Researcher: The target is a DUF4274 domain-containing protein from Streptococcus: MDAKQLKKLSDILRSESNTEAVKKVKSIMTEDELFVLLDNYNWDNGFEVPEAIINHPNCTLPVALLAFYRADGIRYLFEGEDAFANRL

The starting binder is a nanobody: QVQLQESGGGLVQAGGSLRLSCTTSGLTSGVLDISWFRQAPGEEREFVGAIDLLSGDTDYADSVKGRFTISRDNAKNTFYLQMNSLKTEDTAVYYCAAAKNGTGYSEKYVAYWGQGTQVTVSS

How does it sit?

Modeller: All structures and binding outcomes here are computed, and none is measured. Numbering runs sequentially along each chain, not by an antibody scheme.

The nanobody's CDR loops gather around target Arg14, which forms salt bridges with binder Asp33 and Asp52 and hydrogen bonds with the backbones of Leu32 and Gly102. Binder Leu32 rests against target Leu13 and Arg14, and Leu54 against helical Leu6, Leu9 and Ser10. Binder Gly30 makes a backbone hydrogen bond with target Asn40, while Asn101 bonds to the target's Asn42 and Asn45.

Researcher: What verdict would you give S55T in CDR2?

Modeller: Favourable; predicted binding goes up. Serine only grazes target Leu6 and Lys7, whereas threonine settles against Leu6. Its extra methyl probably suits that greasy neighbour, although binder Asp57 loses its salt bridge to target Lys7. This variant becomes the template, the design that further edits build on.

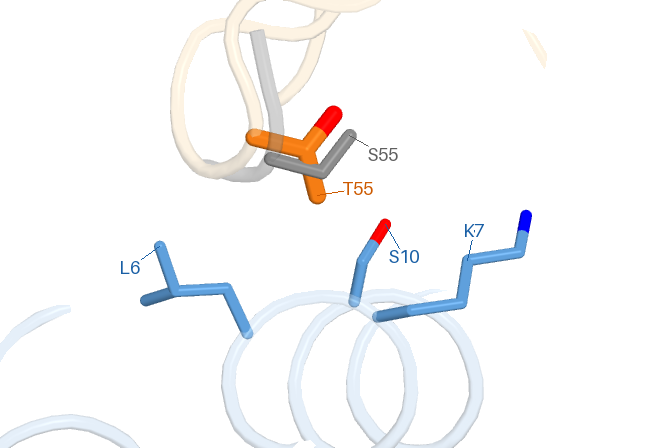
S55T beside target Leu6, Lys7 and Ser10, with the old side chain gray, the new one orange and target residues blue. These views use one predicted model apiece and draw its polar contacts as dashes; the text counts only contacts that most of the models share.

Researcher: What's the verdict on G30F in CDR1?

Modeller: Unfavourable: weaker predicted binding. Phenylalanine reaches target Asn42 but gives up the backbone bond to Asn40, which may need glycine's small size or flexibility. Gly30 stays.

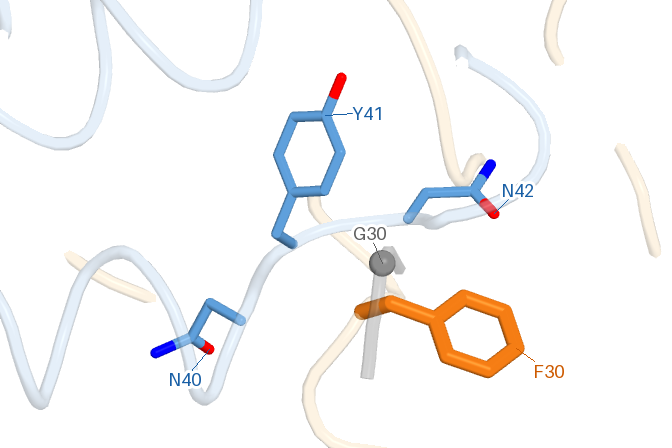
G30F with target Asn40, Tyr41 and Asn42.

Researcher: Does Y109L in CDR3 enhance affinity over the template?

Modeller: No, predicted affinity is comparable. Tyrosine touches and hydrogen bonds to target Glu16; leucine holds no lasting contact. That bond seems dispensable, or is offset by binder Thr103 settling against target Arg14. The template is unchanged.

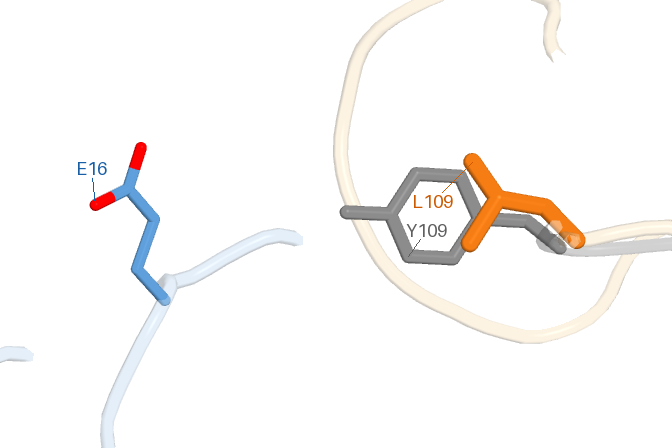
Y109L with target Glu16.

Researcher: How would you judge A99K+T103R?

Modeller: Favourable; modelled binding rises, and both edits are kept. Where Thr103 just brushes target Arg14, arginine lies along it, bonds to Asp11's backbone and forms salt bridges with Asp11 and Glu20. Previously out of contact, binder position 99 now puts a positive charge near target Arg14, as Arg103 does near Lys24. Reaching the acids plausibly outweighs that repulsion, but the edits aren't separated.

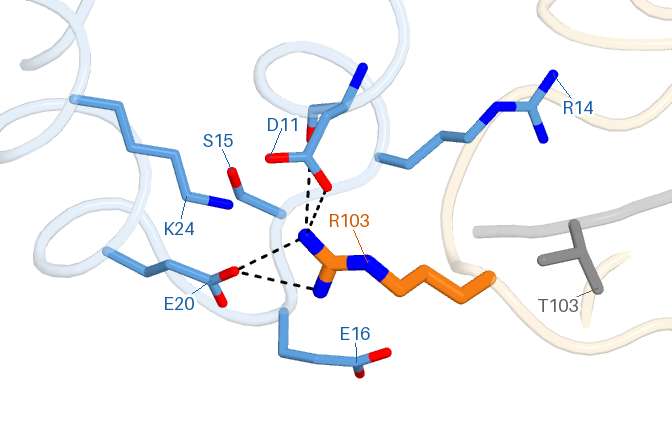
T103R with target Asp11, Arg14, Glu20 and Lys24.

Researcher: And the verdict on L54I+Y109F?

Modeller: Unfavourable: weaker binding is expected, so neither is kept. Isoleucine leaves target Leu6 and Leu9 for Leu13 and Asn40, retaining Ser10. Phenylalanine drops tyrosine's faint touch on target Glu16. Isoleucine's earlier branching may fit the helix less well, though either edit could contribute.

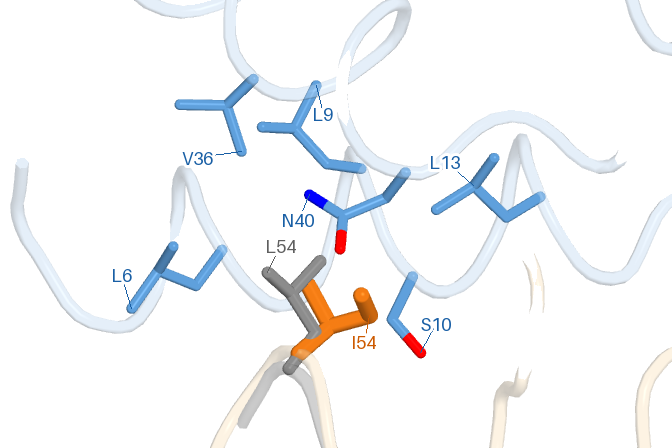
L54I with target Leu6, Leu9, Ser10, Leu13 and Asn40.

Researcher: Does T55S improve affinity?

Modeller: No, predicted affinity is diminished. Serine keeps target Lys7 but loses Leu6, again suggesting that the methyl matters. Binder Lys100 also loses a salt bridge to target Asp44, and Arg103 its bond to Asp11's backbone. Thr55 stays.

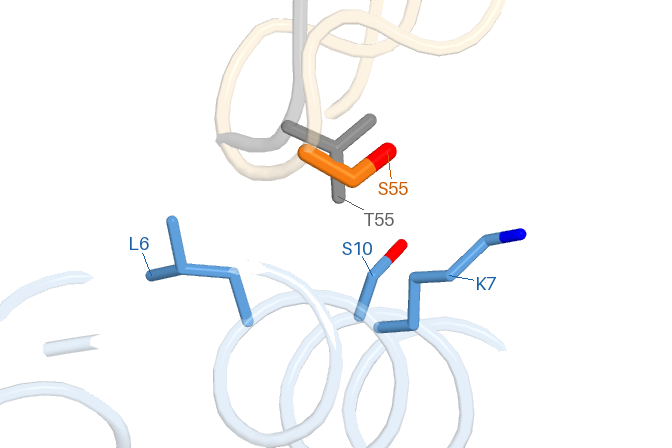
T55S with target Leu6, Lys7 and Ser10.

Researcher: What would you say of V31I+R103T+K108E+A111D?

Modeller: Unfavourable; computed binding goes down, and the template stands. Binder positions 31, 108 and 111 make no stable contact before or after. Thr103 merely skims target Arg14 and Glu16, giving up arginine's bridges to Asp11 and Glu20. That is the likeliest cause, though it isn't isolated.

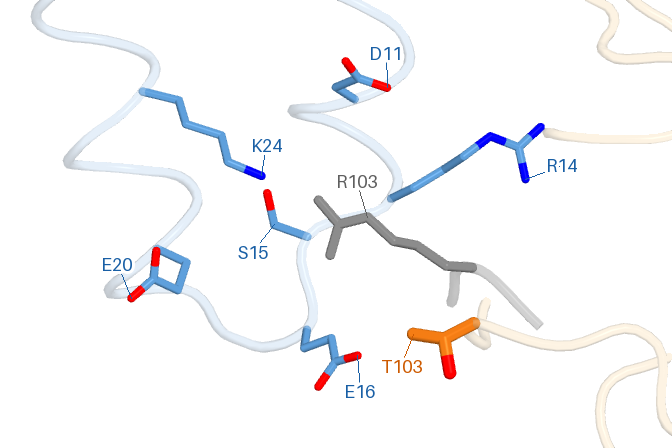
R103T with target Asp11, Arg14, Glu16 and Glu20.

Researcher: What's the verdict on S29P+K100Y+Y109L+A111D?

Modeller: Favourable: stronger predicted binding, making this the template. Pro29 trades serine's hydrogen bond with target Arg70 for light contact there and along Asp39 to Asn42. Tyr100 gives up lysine's bridge to target Asp44 and only grazes Asn42, while Leu109 and Asp111 have no lasting contact. Binder Arg103 loses target Glu20, and Asn101 loses Asn42. These contacts don't explain the gain. Proline may stiffen CDR1, but no single edit can be credited.

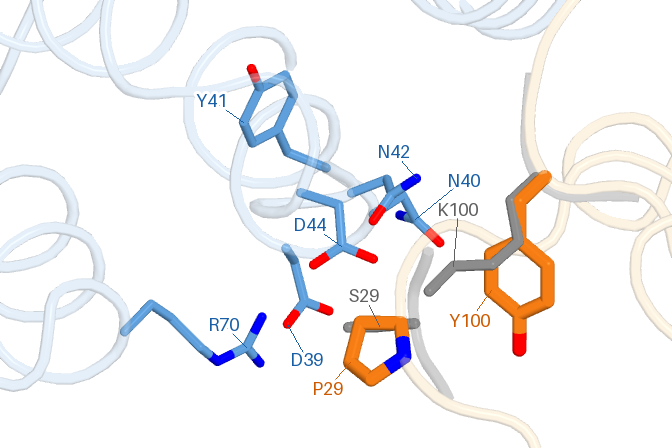
S29P and K100Y with target Asp39, Asn40, Tyr41, Asn42, Asp44 and Arg70.

Researcher: Does P29W+L54M raise affinity?

Modeller: No, predicted affinity is greatly diminished. Tryptophan leans on target Arg70, and methionine adds Leu13 and Asn40 to leucine's contacts. However, binder Gly30 loses its backbone bond to target Asn40, and Leu32 lets go of Arg14. The larger side chains may displace CDR1. Neither is kept.

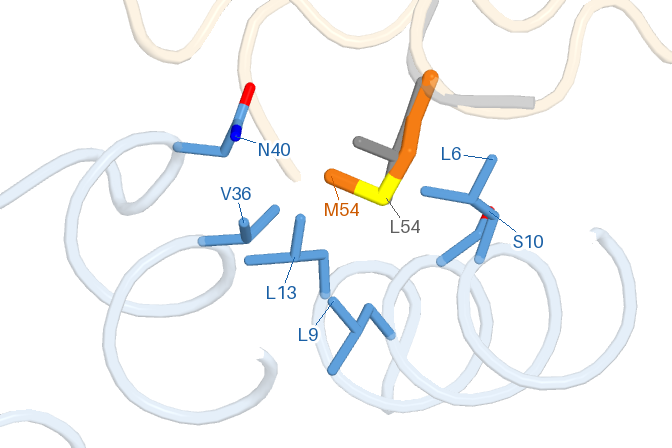
L54M with target Leu6, Leu9, Ser10, Leu13 and Asn40.

Researcher: What verdict would you give L32I?

Modeller: Unfavourable; modelled binding falls sharply. Isoleucine retains target Leu13 but loses both the side-chain contact and the backbone bond with Arg14. The two residues are equally large and similarly greasy, so shape probably matters. Leu32 stays.

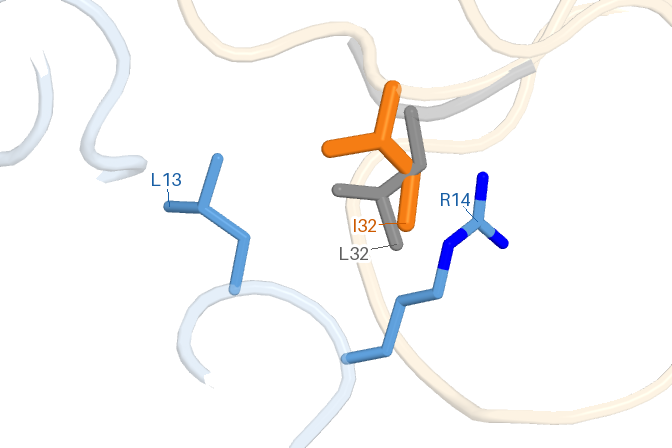
L32I with target Leu13 and Arg14.

Researcher: And on L54R?

Modeller: Unfavourable: far weaker predicted binding. The variant has no reliable placement, so its contacts are unknown. A charged side chain presumably suits the patch around target Leu6 and Leu9 poorly. Leu54 stays.

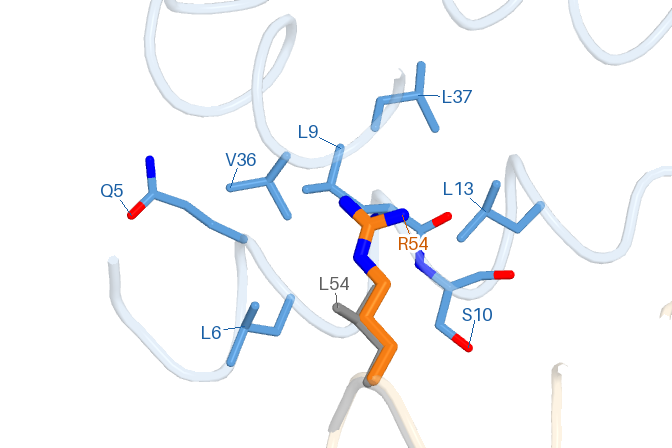
L54R, laid onto the earlier design's pose, with target Leu6, Leu9, Ser10 and Leu13.

Researcher: Does L54Y+N101S enhance affinity?

Modeller: No, expected affinity is much lower, and both are dropped. Tyrosine touches target Leu9 and Leu13 but leaves Leu6 and Ser10. Ser101 preserves the bond to target Asn45 and adds contact with Leu13. Binder Thr55 also loses target Leu6, and Leu32 its bond to Arg14. The ring may be too bulky, but serine could share the blame.

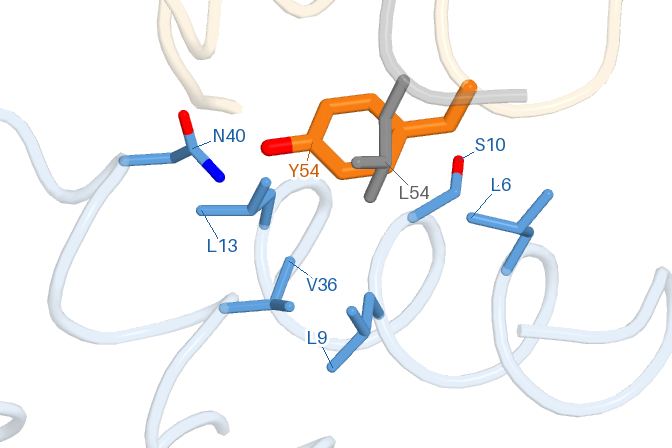
L54Y with target Leu6, Leu9, Ser10 and Leu13.

Researcher: How would you rate G102S?

Modeller: Unfavourable; predicted binding drops steeply. Glycine just brushes target Arg14, and serine makes no stable contact. Next door, binder Arg103 loses target Asp11 and Arg14 and moves to Ser17. Glycine probably allows the loop shape that aims the arginine, and it stays.

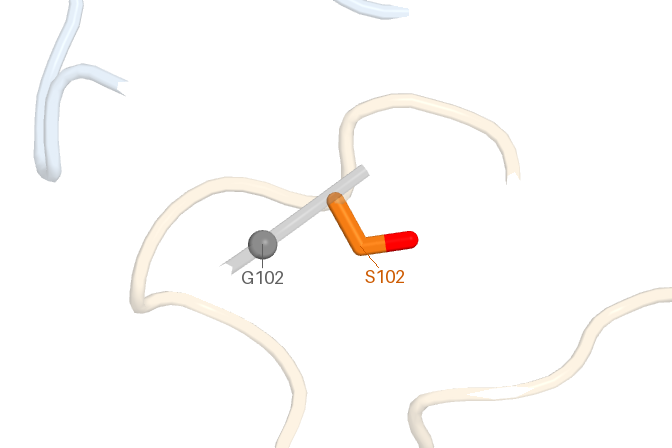
G102S, with the old binder laid onto the new pose and no target residue near enough to draw.

Researcher: What's the verdict on R103P?

Modeller: Unfavourable: much weaker computed binding. Proline touches target Glu16 instead of Asp11 and Arg14, and binder Leu32 loses its bond to Arg14. Like threonine, proline lacks the reach and charge to pair with target Asp11, and it may also bend the loop. Arg103 stays.

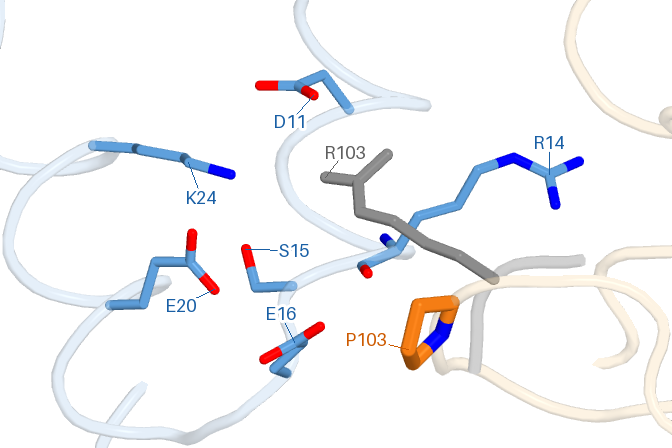
R103P with target Asp11, Arg14 and Glu16.

Researcher: Does L32W improve affinity?

Modeller: No, predicted affinity is greatly reduced. Tryptophan holds neither target Leu13 nor Arg14 and, as with isoleucine, binder Arg103 loses its bond to target Asp11's backbone. The site seems to need leucine's particular shape, so the template stands.

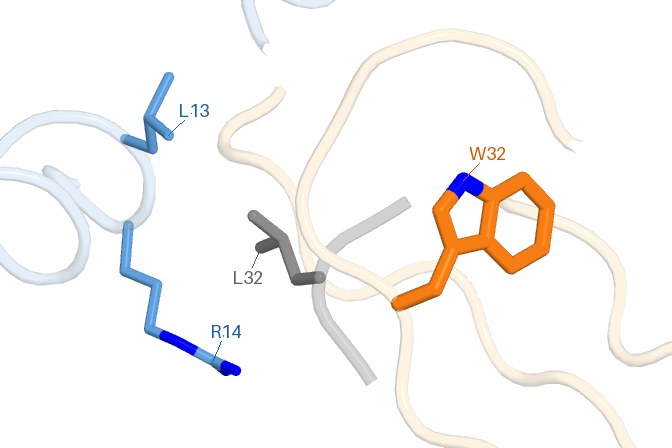
L32W with target Leu13 and Arg14.

Researcher: What verdict would you give N101Q?

Modeller: Unfavourable; modelled binding goes far down, and Asn101 stays. Glutamine offers the same amide on a longer arm and still bonds to target Asn45, so the contacts don't account for the drop.

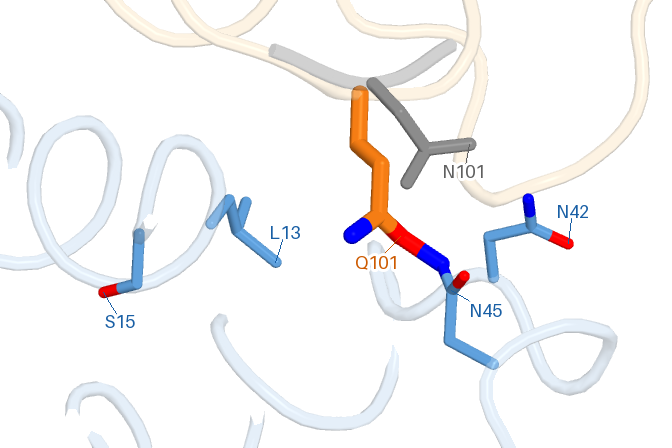
N101Q with target Leu13, Ser15, Asn42 and Asn45.

Researcher: Which design comes out best overall?

Modeller: The one carrying S29P+S55T+A99K+K100Y+T103R+Y109L+A111D. It has a confidently modelled interface and is predicted to bind far better than the start.

Its sequence is: QVQLQESGGGLVQAGGSLRLSCTTSGLTPGVLDISWFRQAPGEEREFVGAIDLLTGDTDYADSVKGRFTISRDNAKNTFYLQMNSLKTEDTAVYYCAAKYNGRGYSEKLVDYWGQGTQVTVSS

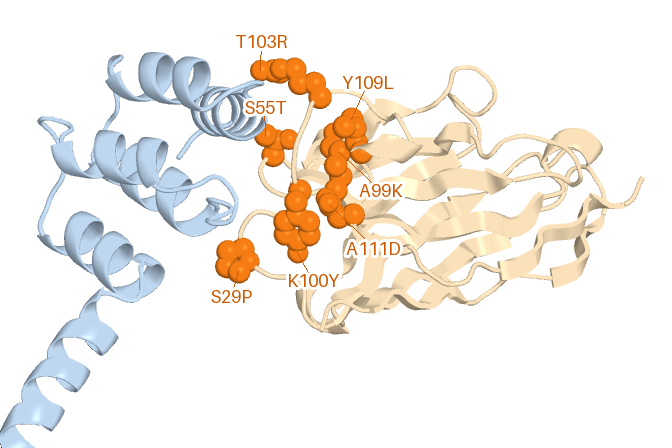
The final complex, with the target pale blue, the binder pale orange and side chains that differ from the start as orange spheres.

Researcher: What does this target want from a binder?

Modeller: The predictions favour enclosing target Arg14 with binder Leu32 and the acidic Asp33 and Asp52, although those acids are never varied. They favour Leu54 and Thr55 against the greasy patch at target Leu6 and Leu9, and a long, positive Arg103 reaching target Asp11. Binder Gly30 and Gly102 appear to permit the necessary loop shapes, and Asn101 is preferred opposite target Asn45.

They argue against side chains at those glycines, charge at binder position 54, serine at 55, a short uncharged residue at 103, and probably extra bulk or different branching at 32 and 54. Even swaps as mild as L32I and N101Q carry a large predicted cost.